# Fitting a Minibinder to SdhE

A tyrosine stands out on the helical face of SdhE, among leucines, a phenylalanine and a scattering of charges. Our target is this FAD assembly factor from Pseudomonadota, and our binder is a helical protein of 94 residues. Every structure and binding outcome here is a computed prediction, with nothing measured in an assay.

Target sequence: MRELDVLLERYLAGSYQFASSQDKAAFEQILALQDPELARYLLAGHEPTDPAIASVVAQISPRPSVR

Starting binder: SLAEASLRVFDQQGREVPGGRLGLMIIASHLHFAELVAQGRIEEAFRIAASFLTFVRAQMEREGVRDEELWALHDELRRLTDEQLRELARRNNQ

Structure prediction before any mutation:
């Protein structure tokens, strides 16, 4: 899905360079996800159960999830 | 930064990395590898890259991308990474 790739590309071109090694590894795991699951996280607002993945998902799709 | 250097070289050379998930996976893998090498974490860099290649090959099958296209992209990114590693080593000598 192009919407997903746009979000991933934006993160890679920007925030990725300042990301920790932990966040870089989590981003690689996110890239390996199949589109249905990735869309649930990046487009539908579902929160991944793995905290490391959830942290990076929030950075890729920055919705005000707090308040 | 390594991420910005990779993107700038791509734009300056007029070369296109194929869009989509596969291109992102290759670029991210090379940038992470280069960062680990810059930190002196050589063995970890190779281990992570080798492990991630399995996912890259699986993505190639899903997108119907032939191995020739992957090898061409991979060779280009490896060349950039090697040059950056030589530059870093020469500049720091440490």
């Amino acid at each position: 899905m192009r919407e997903l790739d746009v979000l991933l590309e934006r993160y890679l071109a920007g925030s990725y360079q300042f990301a920790s090694s932990q966040d870089k590894a989590a981003f690689e795991q996110i890239l390996a996800l199949q589109d249905p699951e990735l869309a649930r996280y990046l487009l539908a607002g579902h929160e991944p159960t793995d905290p490391a993945i959830a942290s990076v998902v929030a950075q890729i799709s920055p919705r005000p999830s707090v308040r | 930064s390594l991420a910005e250097a990779s993107l700038r070289v791509f734009d300056q050379q007029g070369r296109e990395v194929p869009g989509g998930r596969l291109g992102l996976m290759i670029i991210a893998s090379h940038l992470h590898f280069a960062e680990l090498v810059a930190q002196g974490r050589i063995e970890e860099a190779f281990r992570i890259a080798a492990s991630f290649l399995t996912f890259v090959r699986a993505q190639m099958e899903r997108e119907g991308v032939r191995d020739e296209e992957l090898w061409a992209l991979h060779d280009e990114l490896r060349r950039l990474t090697d040059e950056q590693l030589r530059e870093l080593a020469r500049r720091n000598n440490q």

The binder's second helix makes most of the starting interface, stretching from the target's Asp5 and Asp35 to its Tyr16 and Lys24. Each trial alters the baseline, meaning the best design so far.

## Trial 1

Q: Is it true that Arg62→Lys would leave predicted binding unaffected?

A: Yes, essentially unaffected. Arg62, in the binder's third helix, rests against the target's Gln34, and lysine hydrogen-bonds to that same residue. One long, positive side chain apparently stands in for the other. The baseline keeps arginine.

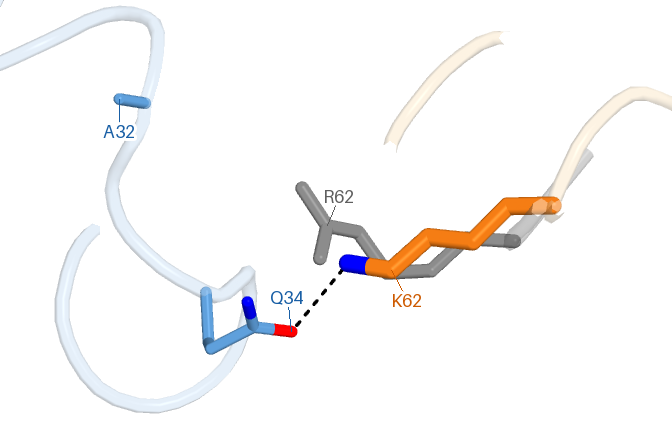
Arg62→Lys beside target Ala32 and Gln34, with the old side chain gray, the new one orange and the target's residues blue. The close-ups each come from a single predicted structure, whose polar contacts are dashed; the text follows the consensus of the predictions, so the two can differ.

## Trial 2

Q: Does Glu4→Met strengthen or weaken the modelled complex?

A: It does neither. Glu4, in the binder's first helix, touches the target's Gln17, whereas methionine finds no lasting partner. Binder Met25 meanwhile picks up target Ala32. The Gln17 contact seems dispensable, and the baseline stands.

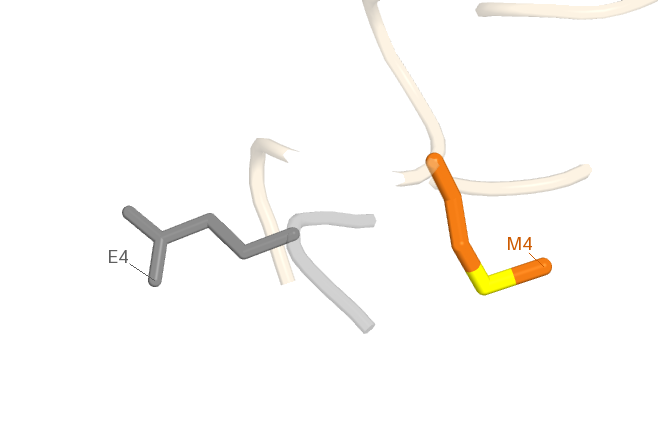
Glu4→Met, with the old binder laid onto the new pose and no target residue near enough to draw.

## Trial 3

Q: Suppose we can afford only variants predicted to bind better. Does Ala28→Asn qualify?

A: It doesn't; predicted binding falls sharply. Ala28, midway along the binder's second helix, nestles against target Phe27 and makes a backbone hydrogen bond with target Tyr16. With asparagine, no reliable bound arrangement emerges. A larger, polar group probably cannot fit this close aromatic setting. Alanine stays.

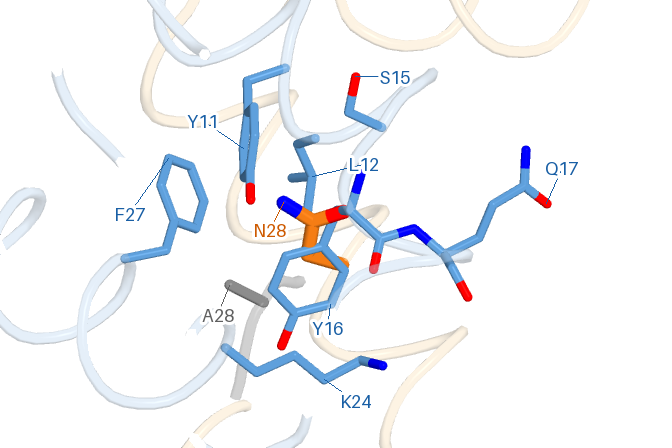
Ala28→Asn laid onto the earlier pose, near target Leu12, Tyr16, Lys24 and Phe27.

## Trial 4

Q: Consider Phe55→Asn. Does it raise, lower or preserve predicted binding?

A: It raises it. Both side chains touch target Ala32 from the binder's third helix, but the surrounding contacts shift. Binder Leu24 trades target Asp5 and Leu8 for Leu31, binder Met25 reaches target Ala32, and binder His32 reaches target Ser21. Binder Phe52 leaves target Glu28. Removing the bulky ring may let the second helix settle more comfortably. Asn55 joins the baseline.

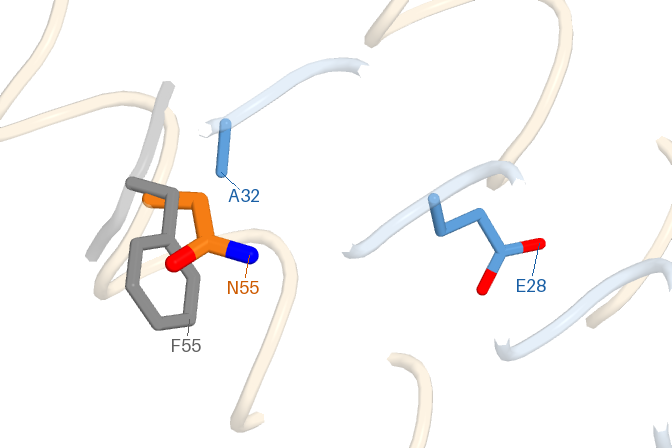
Phe55→Asn beside target Glu28 and Ala32.

## Trial 5

Q: Weaker or stronger in prediction: the binder with Leu24→Phe/Glu35→Arg?

A: Much weaker. On the binder's second helix, Leu24 lies against target Glu9 and Leu31, while Glu35 forms a salt bridge with target Lys24. The variant cannot be placed on the target with confidence. A rigid ring could crowd the first site and a positive charge could be repelled at the second, but we cannot separate these effects. Neither change is kept.

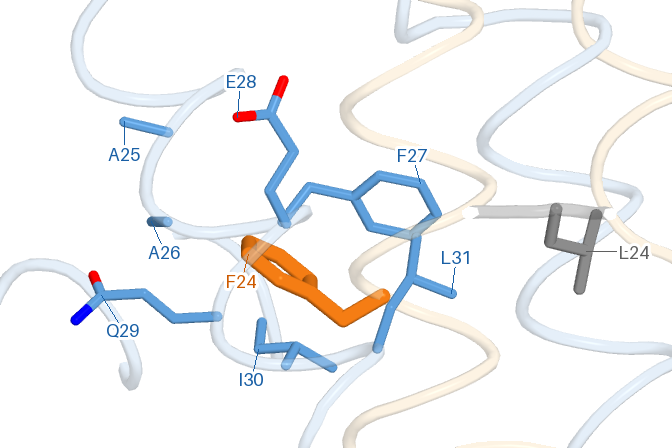
Leu24→Phe laid onto the earlier pose, with target Phe27, Glu28 and Leu31 among the residues drawn.

## Trial 6

Q: If you tried Leu36→Tyr/Arg41→Lys, what would you anticipate for computed binding?

A: A decline. The binder's Leu36, in the second helix, and Arg41, in the following loop, only graze target Ser21. Tyrosine makes fuller contact there, while lysine makes none that lasts. Farther off, binder Leu7, Glu16 and Val17 lose target Leu12, Arg2 and Glu9, respectively. The contacts do not single out a cause, and we keep the baseline.

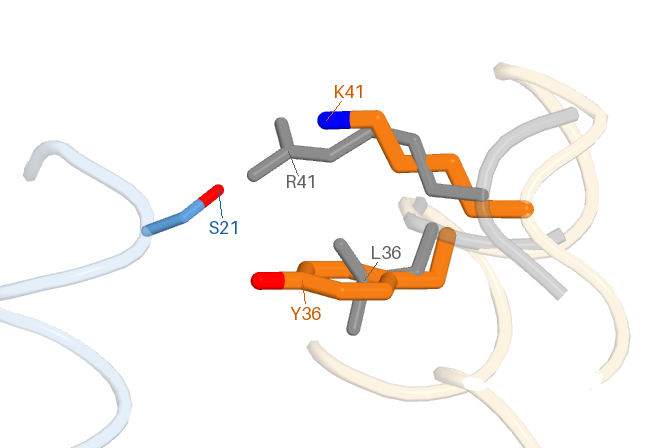
Leu36→Tyr/Arg41→Lys near target Ser21.

## Trial 7

Q: Is it true that Met25→Leu would leave predicted binding unaffected?

A: No, it would drop. From the binder's second helix, Met25 spans target Leu31 and Ala32, while leucine reaches only Leu31. Both are hydrophobic, so methionine's longer, unbranched shape probably makes the difference. Methionine remains.

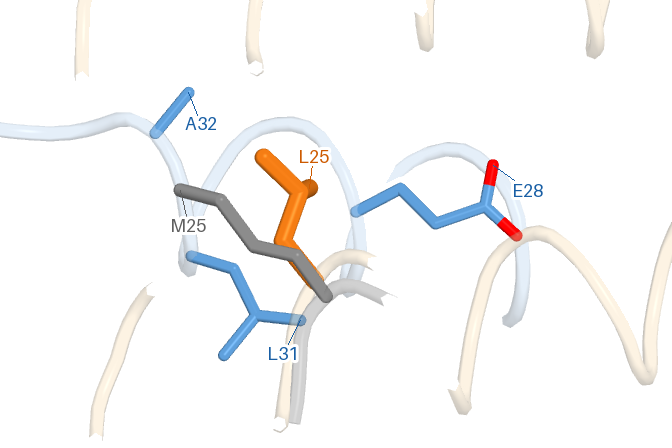
Met25→Leu beside target Glu28, Leu31 and Ala32.

## Trial 8

Q: Does Glu4→His/Arg21→Ile strengthen or weaken the modelled complex?

A: It weakens it greatly, leaving no dependable pose. Binder Glu4 only brushes target Gln17. Binder Arg21, early in the second helix, forms salt bridges with target Asp5 and Asp35 and lies against target Leu8 and Leu31. Isoleucine has neither its charge nor its reach. Since position 4 tolerates methionine, losing arginine is the likelier cause, though this pair cannot prove it. Both changes are dropped.

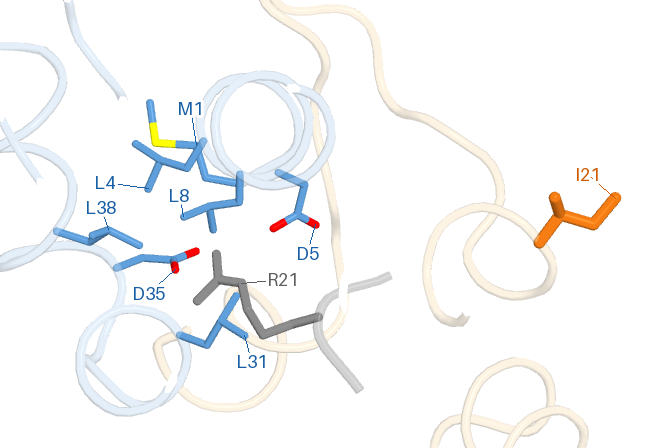
Arg21→Ile laid onto the earlier pose, near target Asp5, Leu8, Leu31 and Asp35.

## Trial 9

Q: If only predicted gains are worth keeping, does Ser29→Leu qualify?

A: It doesn't; predicted binding goes down. Ser29, in the binder's second helix, skims target Glu28, and leucine has no stable partner. Among several shifts elsewhere, neighboring binder Ala28 loses target Phe27. The extra bulk may disturb how the helix sits. The baseline is unchanged.

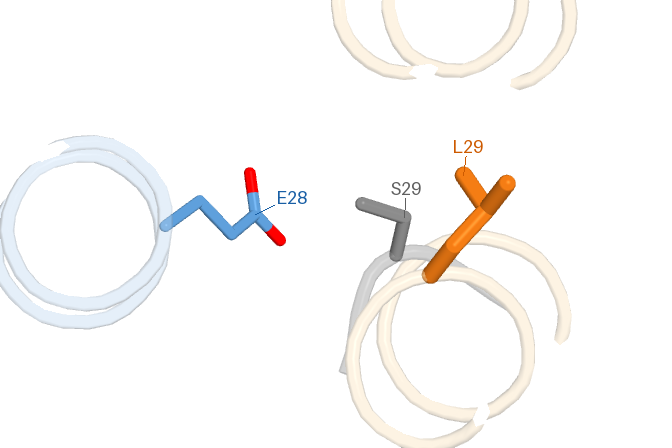
Ser29→Leu near target Glu28.

## Trial 10

Q: Consider His32→Ser/Arg62→Ser. Does it raise, lower or preserve predicted binding?

A: It lowers it greatly. His32, in the binder's second helix, hydrogen-bonds to target Ser21 and Glu28 while fitting against Lys24 and Ala25. Serine bonds to target Tyr16 and Glu28 but loses that packing. At binder position 62, serine gives up arginine's hold on target Gln34 and the Ala32 backbone. Binder Arg21 and Leu24 also leave target Leu31. Either shortened side chain could be responsible, and neither is kept.

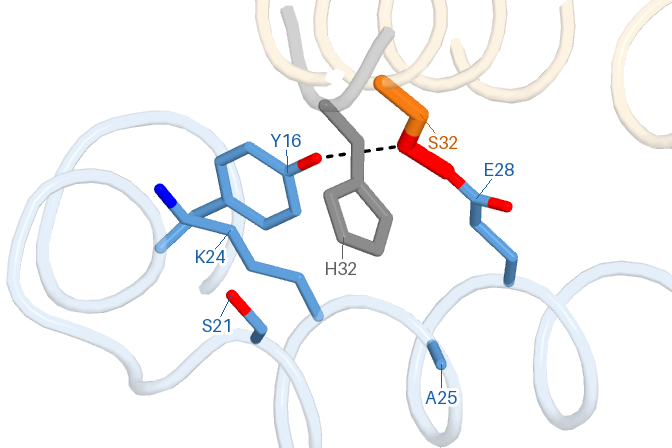
His32→Ser among target Tyr16, Ser21, Lys24, Ala25 and Glu28.

## Trial 11

Q: Weaker or stronger in prediction: the binder with Gly20→Lys/His32→Tyr?

A: Far weaker. Gly20, in the loop before the binder's second helix, hardly meets target Asp5; lysine touches it and forms a salt bridge with target Glu9. At binder position 32, tyrosine keeps target Ser21, Lys24 and Ala25 but loses Glu28, which bonds to binder Ser29 instead. The larger ring may fit poorly, or the loop may need glycine's flexibility. Despite the new salt bridge, the baseline holds.

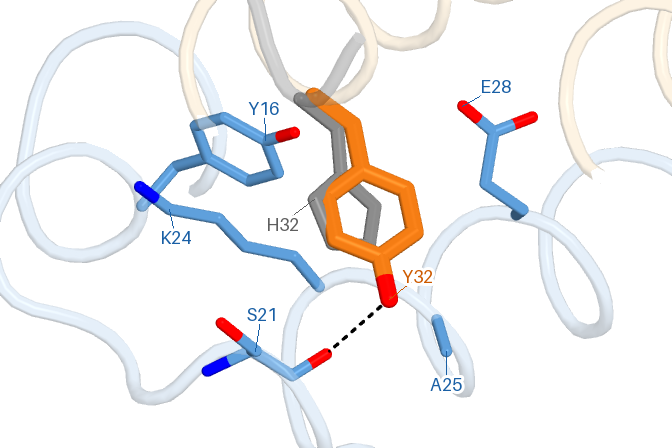
His32→Tyr among target Tyr16, Ser21, Lys24, Ala25 and Glu28.

## Trial 12

Q: If you tried Ser29→Ala/Leu31→Glu, what would you anticipate for computed binding?

A: An improvement. Both sit in the binder's second helix. Alanine grazes target Glu28, as serine does, and also Tyr16. Glutamate replaces leucine's packing on target Tyr16 with light contact to Tyr16 and Gln17. The outlying contacts lost in trial 6 vanish here too, so they seem inessential.

The contacts do not explain the gain. Alanine favors helices and glutamate may suit a partly exposed edge, but neither is tested alone. Both enter the baseline.

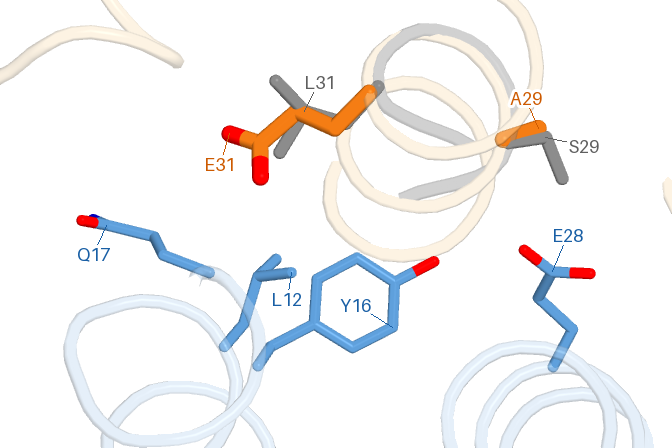
Ser29→Ala/Leu31→Glu near target Leu12, Tyr16, Gln17 and Glu28.

## Trial 13

Q: Is it true that Pro18→Lys/Leu24→Met would leave predicted binding unaffected?

A: Yes, essentially unaffected. Binder position 18, in a loop, has no regular target partner either way. At binder position 24, methionine keeps leucine's contacts with target Glu9, Leu12 and Leu31 and adds Asp5 and Leu8. Binder Arg21, however, loses a hydrogen bond to the backbone of target Leu33. A flexible hydrophobic chain seems acceptable here, but the baseline stays.

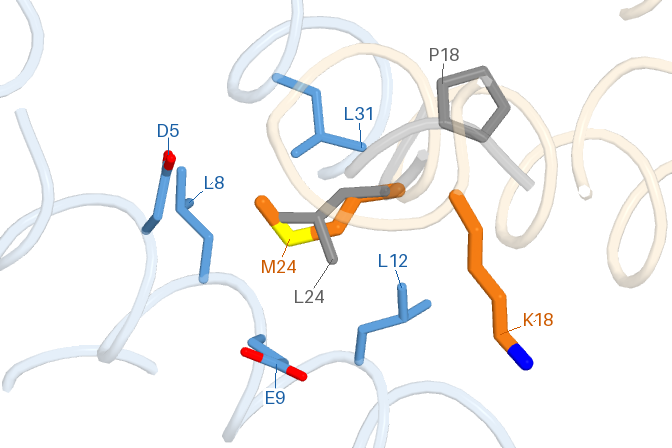
Pro18→Lys/Leu24→Met, with target Asp5, Leu8, Glu9, Leu12 and Leu31.

## Trial 14

Q: Does Glu31→Pro/Ile48→Leu strengthen or weaken the modelled complex?

A: It weakens it severely, and no convincing pose survives. Binder Glu31 only skirts target Tyr16 and Gln17, as third-helix Ile48 does target Ala25 and Glu28. Proline lacks the backbone hydrogen a helix needs, so it plausibly distorts the main binding helix, although leucine may contribute. Neither is retained.

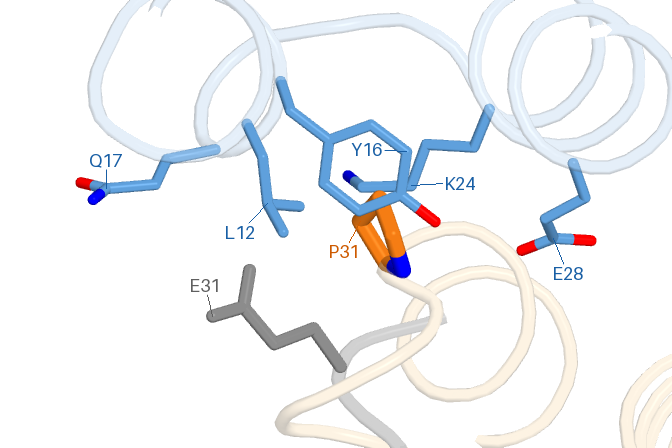
Glu31→Pro laid onto the earlier pose, near target Leu12, Tyr16, Gln17, Lys24 and Glu28.

## Trial 15

Q: With room only for predicted improvements, does Gly14→Ala/Gln39→Glu qualify?

A: It qualifies; predicted binding goes up. Neither position, in the binder's first and second helices respectively, holds on to the target before or after, so contacts offer no explanation. Alanine might steady its helix, or the added negative charge might help indirectly. The pair goes into the baseline.

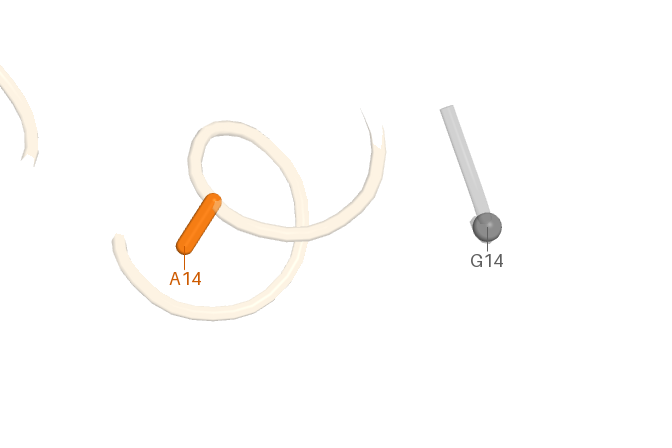
Gly14→Ala, with the old binder laid onto the new pose and no target residue close enough to show.

## Trial 16

Q: Consider His32→Arg. Does it raise, lower or preserve predicted binding?

A: It lowers it greatly. Arginine forms a salt bridge with target Glu28 and still touches Lys24, but loses histidine's contacts with Ser21 and Ala25. Binder Ala28 also stops packing against target Tyr16 and Phe27. This change isolates position 32 and, alongside the serine and tyrosine variants, suggests that the site needs histidine's compact, hydrogen-bonding ring. Histidine stays.

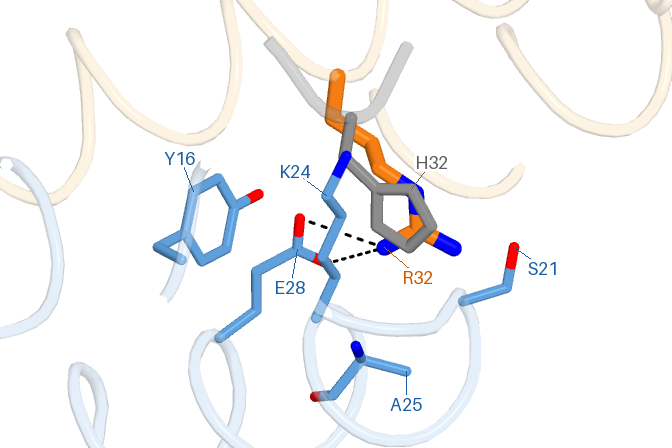
His32→Arg among target Tyr16, Ser21, Lys24, Ala25 and Glu28.

## Trial 17

Q: Weaker or stronger in prediction: the binder with Glu31→Gln/Leu36→Gln?

A: Neither. In the current baseline, binder Glu31 rests on target Tyr16; glutamine does too and adds Gln17. At binder position 36, leucine and glutamine both just brush target Ser21. Neither the charge at 31 nor the hydrophobicity at 36 appears essential. The baseline is retained.

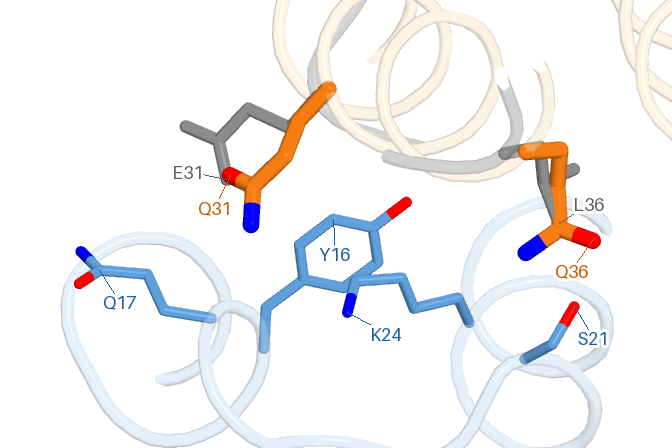
Glu31→Gln/Leu36→Gln near target Tyr16, Gln17, Ser21 and Lys24.

## What the target wants

The best design comes from trial 15 and carries Gly14→Ala/Ser29→Ala/Leu31→Glu/Gln39→Glu/Phe55→Asn. It is predicted to bind far better than the start, with a confidently modelled interface.

Final binder: SLAEASLRVFDQQAREVPGGRLGLMIIAAHEHFAELVAEGRIEEAFRIAASFLTNVRAQMEREGVRDEELWALHDELRRLTDEQLRELARRNNQ

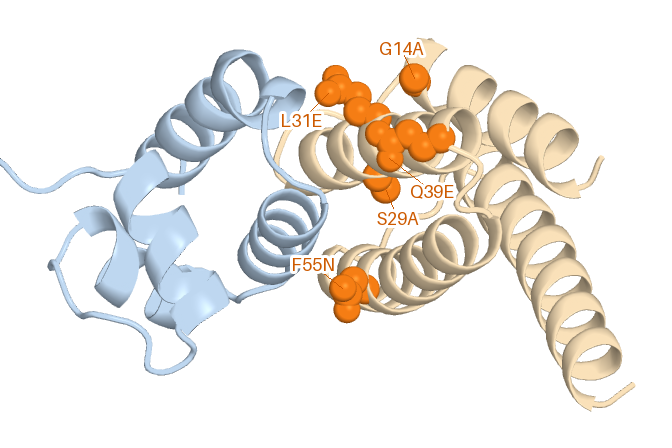
The whole final complex, with the target pale blue, the binder pale orange and side chains that differ from the start as orange spheres.

The predictions favor an intact second helix carrying the interface. At one end, binder Arg21 supplies a long, positive side chain between target Asp5 and Asp35. Binder Leu24, Met25 and Ile27 cover the patch formed by target Leu8, Leu12 and Leu31, with leucine or methionine acceptable at 24 and methionine preferred at 25. Small Ala28 fits against target Tyr16 and Phe27. Farther along, binder His32 bonds to target Ser21 and Glu28, and binder Glu35 offers a negative charge to target Lys24.

Around this core, the predictions favor a small residue at binder position 29, glutamate or glutamine at 31, asparagine over phenylalanine at 55, and arginine or lysine at 62 beside target Gln34.

They argue against enlarging Ala28, putting leucine at 29 or replacing His32, even for a salt bridge. From paired changes, and so less certainly, they also warn against removing Arg21, placing a ring at 24, reversing the charge at 35 or putting proline in the binding helix.